The target is a PadR-type transcription regulator from the Terrabacteria group. The site on it combines helical surface, neighbouring strands and the loops that join them, and the binder is a nanobody of 116 residues.

Target sequence: MAATISTDLIRGHTDTVILNVLRQGDSYGYGIYKTIIELSGHQYELKEATLYTAFRRMEQEGCIVSYWGDETSGGRRKYYRITDKGLETYEKNIKDWCLAKKILDKLVLNRIDQEGMGGHETE

Starting nanobody: QLQLVESGGGLVQAGGSMRLSCAASGSIRNYKMGWHRQAPGKQRELVAAIGNVITKYDDSVKGRFTISRDNTKNTVYLQMNSLKVEDTAVYYCARLTGGYWEPDYWGQGTQVTVSS

Structure prediction before any mutation:
Amino acid sequence: MAATISTDLIRGHTDTVILNVLRQGDSYGYGIYKTIIELSGHQYELKEATLYTAFRRMEQEGCIVSYWGDETSGGRRKYYRITDKGLETYEKNIKDWCLAKKILDKLVLNRIDQEGMGGHETE
Amino acid sequence: QLQLVESGGGLVQAGGSMRLSCAASGSIRNYKMGWHRQAPGKQRELVAAIGNVITKYDDSVKGRFTISRDNTKNTVYLQMNSLKVEDTAVYYCARLTGGYWEPDYWGQGTQVTVSS
């Protein structure tokens, strides 16, 4: 499935997407991969190589940990869990996302925040 | 190996209530868990799911069913109120680690029969 969003536009958000998936519950790599496709409405595929590269970096940074699952036959599924640092990172990234939207609206669209139209900064 | 064992099913009159339990042989604390059901001649369908942040319900059971969990007992519950004949099915507990709310592990199921 071809992505309908530019790679450059989504670049830098890989960690936030992964953390969002894992804050619901632990999962393994292919499960996370499929979840991202479904969450995007099949409009974005985070390729597996990119995904596993992000896992390694995020684990080094302390945002996630890994462990082997409880499967018996073929019990080689590596599960990932978000840490408290990972959740804090997610929450910060969401605040940054909300701020970035407001700033980009001004810089790209020449728009003033709704506050300038809906509410007075002075009476 | 994870084992999921459902209990609490049986016969109930329409309008009645019933609580299903799912005992897990291992920790469920960090996993999404859910209940599916399969009516005769139909495919298994998700009824309710619980994750760390949100819960999810099929539209046909919203307001009538409540999923909950007790992580210290490794148990998931489904409280079913205002039961209807169309709720008649085998109910399955599942661990939802196979994708977006997708099951990986299943219990053996418990029969729920709602009589008019």
């Amino acid at each position: 499935m071809a992505a309908t969003i530019s790679t450059d536009l989504i670049r830098g958000h890989t960690d936030t997407v992964i953390l969002n998936v894992l804050r619901q519950g632990d999962s393994y790599g292919y499960g996370i991969y499929k979840t991202i496709i479904e969450l995007s409405g099949h409009q974005y595929e985070l390729k597996e190589a990119t995904l596993y590269t992000a896992f390694r970096r995020m684990e080094q940074e302390g945002c996630i940990v890994s462990y082997w699952g409880d499967e018996t036959s073929g019990g080689r599924r590596k599960y990932y869990r978000i840490t408290d640092k990972g959740l804090e990172t997610y929450e910060k990234n969401i605040k940054d996302w909300c701020l970035a939207k407001k700033i980009l609206d001004k810089l790209v669209l020449n728009r003033i925040d709704q506050e300038g139209m809906g509410g007075h900064e002075t009476e | 190996q994870l084992q999921l064992v459902e209990s609490g099913g049986g016969l109930v009159q329409a309008g009645g209530s019933m609580r299903l339990s799912c005992a897990a042989s291992g920790s469920i604390r960090n996993y999404k868990m859910g209940w599916h059901r399969q009516a005769p001649g139909k495919q298994r369908e998700l009824v309710a799911a619980i994750g760390n942040v949100i819960t999810k319900y099929d539209d046909s059971v919203k307001g009538r069913f409540t999923i909950s969990r007790d992580n210290t007992k490794n148990t998931v519950y489904l409280q079913m109120n205002s039961l209807k004949v169309e709720d008649t099915a085998v109910y399955y507990c599942a661990r939802l680690t196979g994708g977006y709310w997708e099951p990986d592990y299943w219990g053996q199921g418990t029969q729920v029969t709602v009589s008019s």

All structures here are computed, and every verdict on binding comes from a prediction rather than a measurement. Residues are numbered sequentially along each chain, not by an antibody scheme.

At the start, the binder's CDR1 loop lies by target D26, CDR2 by target Q24, and CDR3 reaches from target T35 to D70. Each variant is compared with the reference, the best design so far, and a replacement is carried forward only where stated.

Problem: What does Y100V, in the binder's CDR3, do?

Solution: It is predicted to weaken binding. The tyrosine rests against target T35, E38 and L39, and its backbone hydrogen-bonds to T35. Valine keeps the contacts with T35 and E38 but loses L39 and the bond, so it is probably too short to cover this stretch of helix.

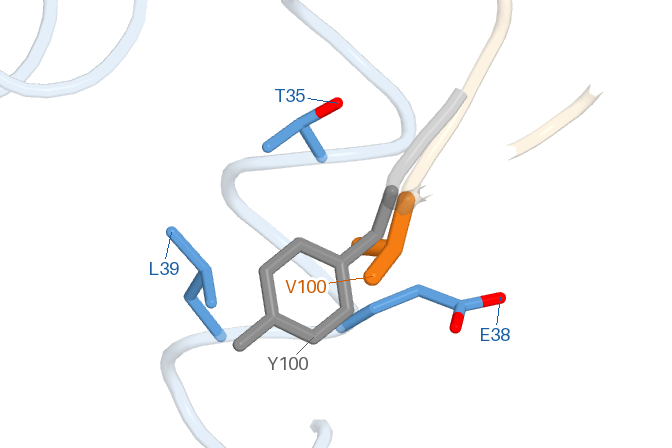
Y100V is shown with the old side chain in gray, the new one in orange and target T35, E38 and L39 in blue. Throughout, dashed lines are the polar contacts of just the one model drawn; the description keeps to bonds found in a majority of the models.

Problem: How does V53R, in CDR2, fare?

Solution: Predicted affinity falls sharply. Valine sits against target R23 and Q24, with a backbone hydrogen bond to Q24. Arginine reaches target L87 and bonds to the backbone of R23, but brings two positive charges together and gives up Q24. Binder N52 and I54 each lose a bond to Q24 too. Repulsion and a loosened CDR2 may both contribute.

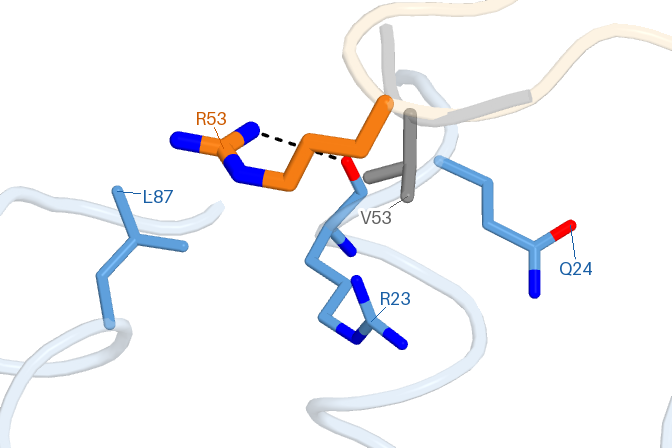
V53R is shown with target R23, Q24 and L87.

Problem: What follows from G99Q in CDR3?

Solution: The predicted effect is strongly negative. Glycine only grazes target G31, K34 and T35, and with glutamine the nanobody cannot be placed reliably. A side chain may not fit so near the helix, or the loop may need a backbone shape that glycine adopts easily.

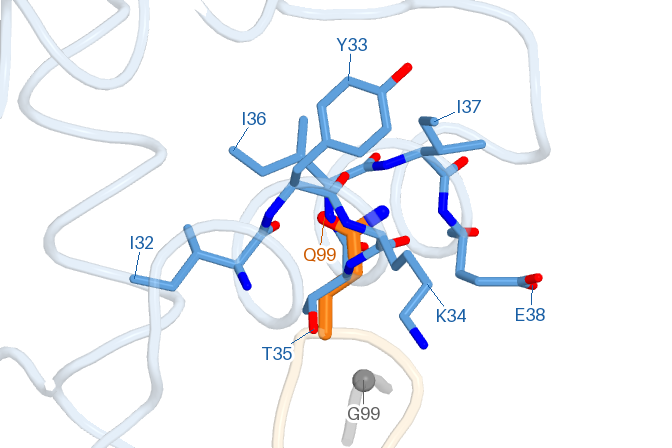
G99Q is overlaid on the reference pose beside target residues I32 to E38.

Problem: What happens with N30G in CDR1?

Solution: It is predicted to weaken binding greatly. Asparagine lies against target D26 and R81 and shares a backbone-to-backbone hydrogen bond with D26. Glycine could in principle keep that bond, yet the variant yields no dependable complex, suggesting that the side chain helps seat the loop.

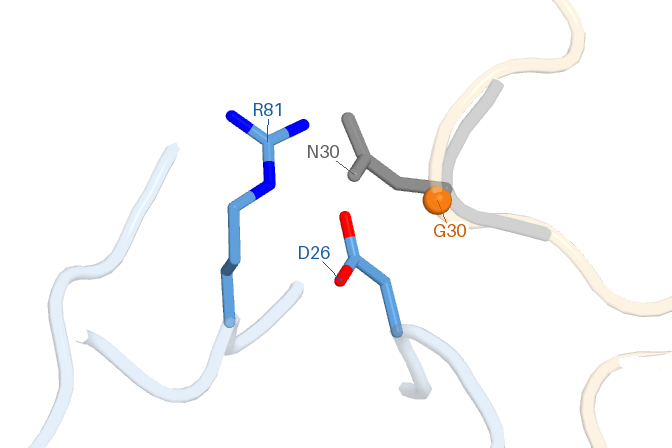
N30G is overlaid on the reference pose with target D26 and R81.

Problem: What does the CDR3 replacement W101Y change?

Solution: Predicted affinity falls steeply. Tryptophan only brushes target Q24, and tyrosine makes no lasting contact. The nanobody shifts, however: binder Y31 and R95 lose target Y79, and binder G98 loses its bond to target K34. New contacts from binder I54 to target Q24 and binder E102 to target Y28 do not compensate. The larger ring may support the shape of CDR3.

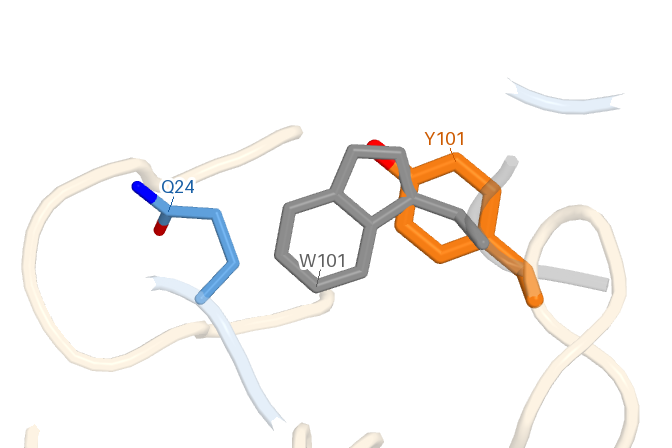
W101Y is shown beside target Q24.

Problem: How does Y100F compare with the reference?

Solution: Its predicted effect is heavily negative. Phenylalanine lacks only the hydroxyl of the tyrosine lying on target T35, E38 and L39, yet no trustworthy arrangement emerges. The contacts do not explain this, since the bond to T35 comes from the backbone, and valine, also without a hydroxyl, costs less.

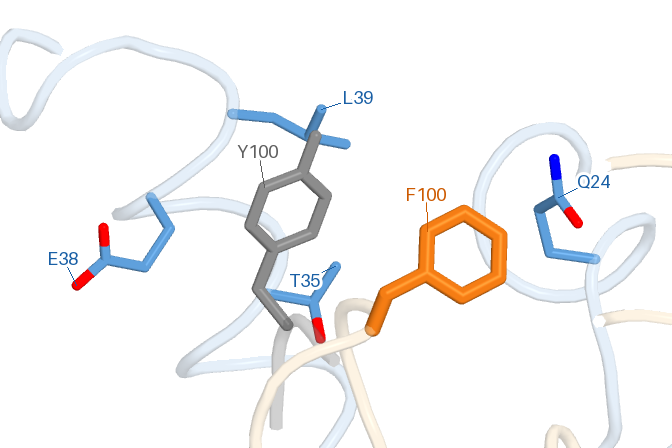
Y100F is laid onto the reference pose with target Q24, T35, E38 and L39.

Problem: What is the effect of D104T, late in CDR3?

Solution: Predicted affinity rises, and this variant becomes the reference. Aspartate hydrogen-bonds to target Y28 and forms a salt bridge with target R77, whereas neutral threonine only skims those residues and Y79. Elsewhere, the backbone of binder G98 switches from target K34 to S27, binder Y105 gains a bond to target D70, and binder Y31 and R95 lose target Y79. The benefit may come from the loop resettling, as exposed salt bridges often contribute little.

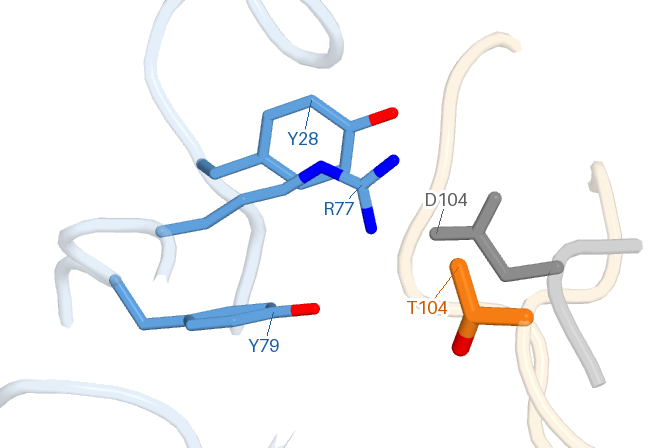
D104T is shown with target Y28, R77 and Y79.

Problem: With T104 in place, what does G98P in CDR3 do?

Solution: It is predicted to weaken binding severely. The glycine backbone bonds to target S27, while the proline variant has no reliable placement. Proline restricts the backbone and lacks an amide hydrogen, either of which could upset this close approach.

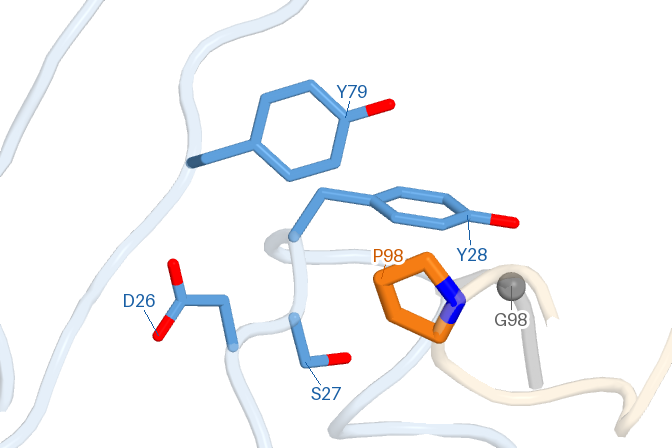
G98P is shown with target D26, S27, Y28 and Y79.

Problem: What comes of G99F, one position along?

Solution: There is a large fall in predicted affinity. Glycine's light touch on target G31, K34 and T35 gives way to a complex too uncertain to interpret. Polar glutamine and nonpolar phenylalanine fare alike, which points to space or backbone shape rather than polarity.

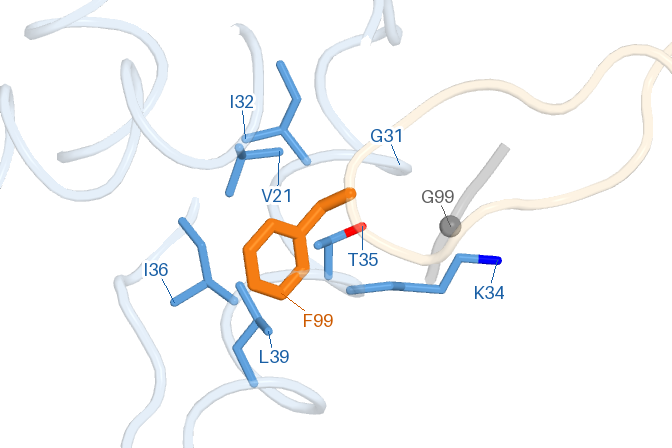
G99F is laid onto the reference pose near target G31, K34, T35 and L39.

Problem: How does R95H, at the base of CDR3, turn out?

Solution: The predicted effect is strongly negative. Arginine forms a salt bridge with target D70, but histidine, shorter and mostly uncharged, finds no stable partner. Backbone bonds also vanish from binder T97 and G98 to target S27 and from binder Y100 to target T35, so the bridge probably anchors much of the loop.

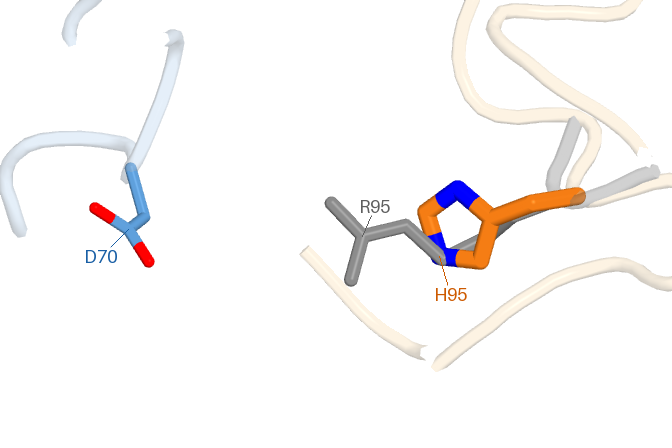
R95H is shown with target D70.

Problem: What does V53W do in CDR2?

Solution: Predicted affinity falls a long way. Tryptophan retains valine's contact with target R23 and its backbone bond to target Q24, and adds a bond to the R23 backbone. It no longer nestles against Q24, however, and that snug fit may matter more than an extra hydrogen bond.

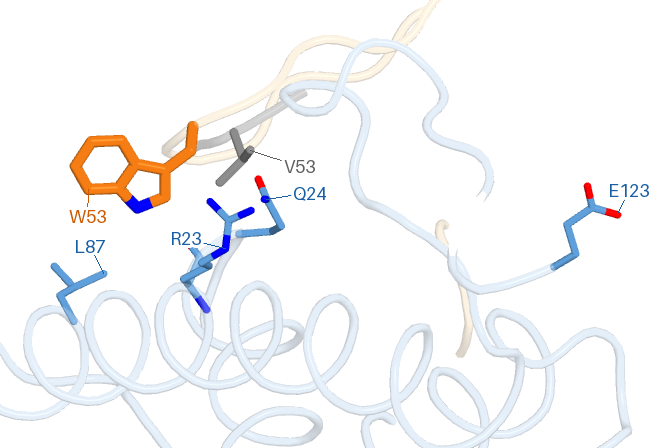
V53W is shown with target R23, Q24, L87 and E123.

Problem: What is the outcome of Y100K in CDR3?

Solution: The predicted effect is sharply negative. Tyrosine spans target T35, E38 and L39 and bonds to T35 through its backbone. Lysine could in principle pair with E38, but the variant cannot be positioned with any certainty. A flexible, charged chain is probably a poor substitute for the ring on this partly nonpolar patch.

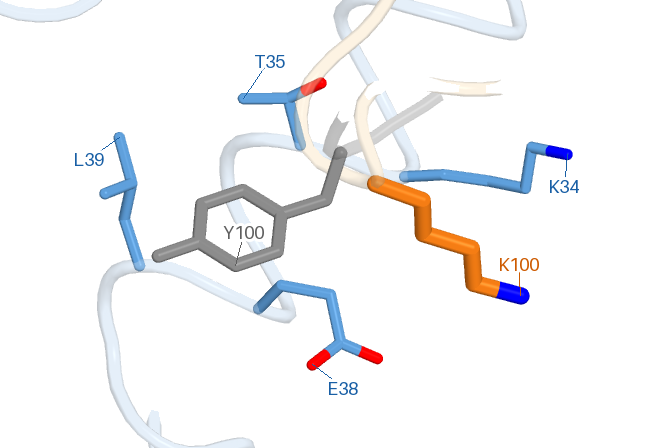
Y100K is laid onto the reference pose with target K34, T35, E38 and L39.

Problem: How does the design respond to N30H in CDR1?

Solution: The replacement is predicted to weaken binding. Histidine preserves both the backbone bond with target D26 and the contact with target R81, and binder I54 gains a contact with target Q24. These contacts offer no clear reason for the loss.

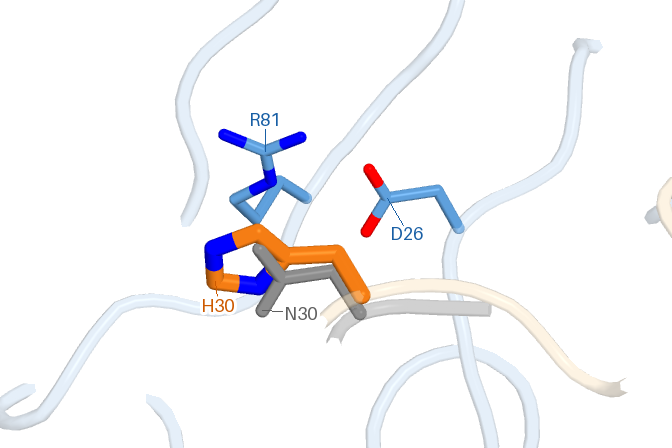
N30H is shown with target D26 and R81.

Problem: What results from G98L in CDR3?

Solution: Predicted affinity falls sharply. Where glycine bonds through its backbone to target S27, leucine leaves the nanobody without a credible placement. Leucine has the amide hydrogen that proline lacks, so tight space or a need for glycine's flexibility may better account for both variants.

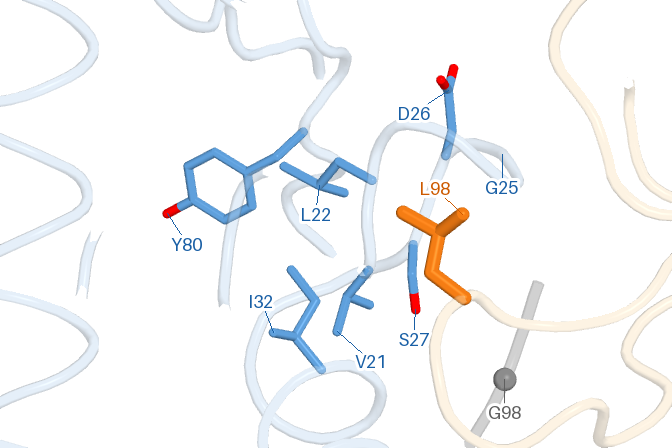
G98L is overlaid on the reference pose near target L22, G25, D26, S27 and Y80.

Problem: What about V53G in CDR2?

Solution: It is predicted to weaken binding greatly. Glycine keeps none of valine's steady contacts with target R23 and Q24, although binder I54 now leans on Q24. Taken with arginine and tryptophan, this suggests that the spot needs a side chain, but a compact one.

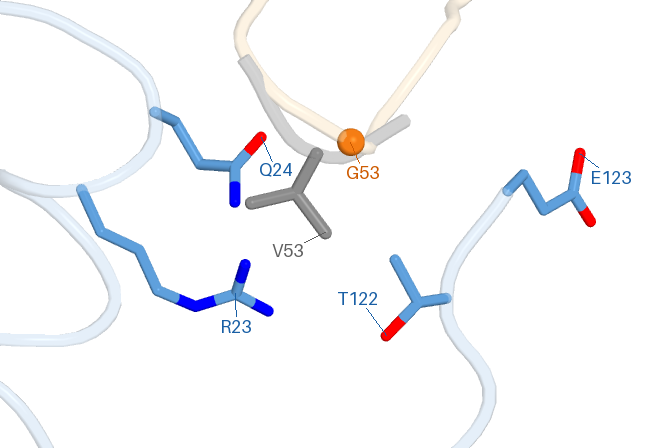
V53G is shown with target R23, Q24, T122 and E123.

Problem: What does Y105F do at the end of CDR3?

Solution: The predicted effect is positive, and the replacement joins D104T in the reference. Tyrosine touches target D70 and hydrogen-bonds to it, whereas phenylalanine has no persistent target contact. The contacts alone do not explain the gain, though removing the hydroxyl might leave target D70 freer to pair with binder R95.

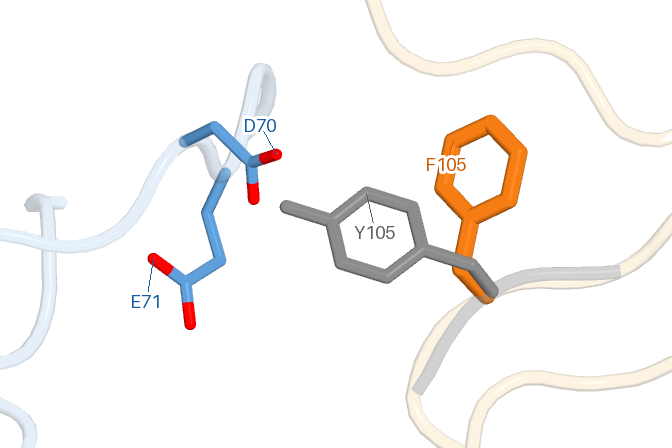
Y105F is shown with target D70 and E71.

Problem: How does N30S in CDR1 fare?

Solution: Predicted affinity falls steeply. Serine keeps the backbone bond with target D26 and hydrogen-bonds to target R81 instead of resting against it. Further off, binder T97 and Y100 lose their backbone bonds to target S27 and T35, and binder W101 loses its contact with target Q24. Asparagine's fit in CDR1 may therefore help position CDR3 too.

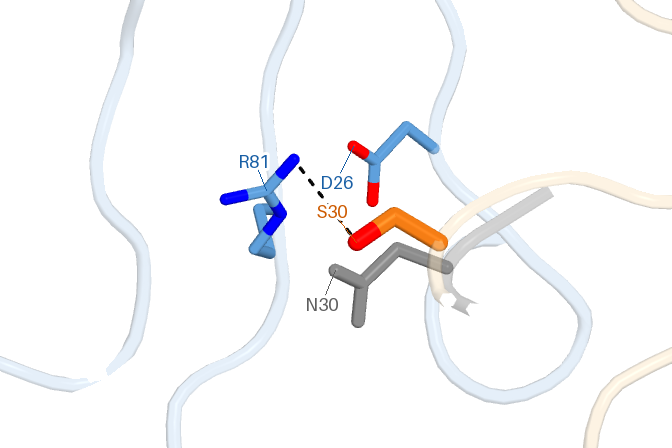
N30S is shown with target D26 and R81.

The best design overall is D104T/Y105F, which has a confidently modelled interface and is predicted to bind more strongly than the starting nanobody.

Final sequence: QLQLVESGGGLVQAGGSMRLSCAASGSIRNYKMGWHRQAPGKQRELVAAIGNVITKYDDSVKGRFTISRDNTKNTVYLQMNSLKVEDTAVYYCARLTGGYWEPTFWGQGTQVTVSS

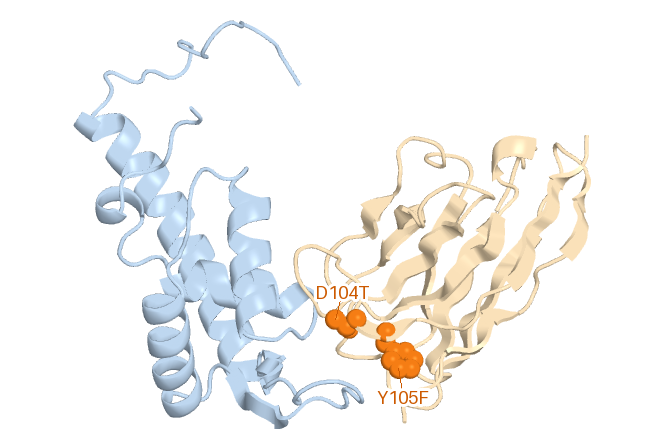
The final complex is shown with the target in pale blue, the binder in pale orange and the side chains of binder T104 and F105 as orange spheres.

For this target, the predictions favor a binder that lays its backbone along target Q24, D26 and S27. In CDR1 they prefer asparagine at position 30, against target R81, with binder Y31 bonding to target Y67. In CDR2, binder residues 52 to 54 gather around target Q24, and compact, nonpolar valine suits position 53. In CDR3 they favor the long, positive R95 opposite target D70, glycines at 98 and 99, tyrosine at 100 across target T35, E38 and L39, and tryptophan at 101. Binder T97 on target S27 and Y79, and binder E102 paired with target K34, also belong to the modelled interface, though no variant tests them.

The predicted gains lie at the end of CDR3, where neutral threonine at 104 and phenylalanine at 105 both give up direct polar contacts, so more bonds need not mean higher predicted affinity. The predictions argue against adding side chains at the two glycines, placing bulk, positive charge or glycine at 53, breaking the salt bridge to target D70, and making even conservative aromatic swaps at 100 and 101.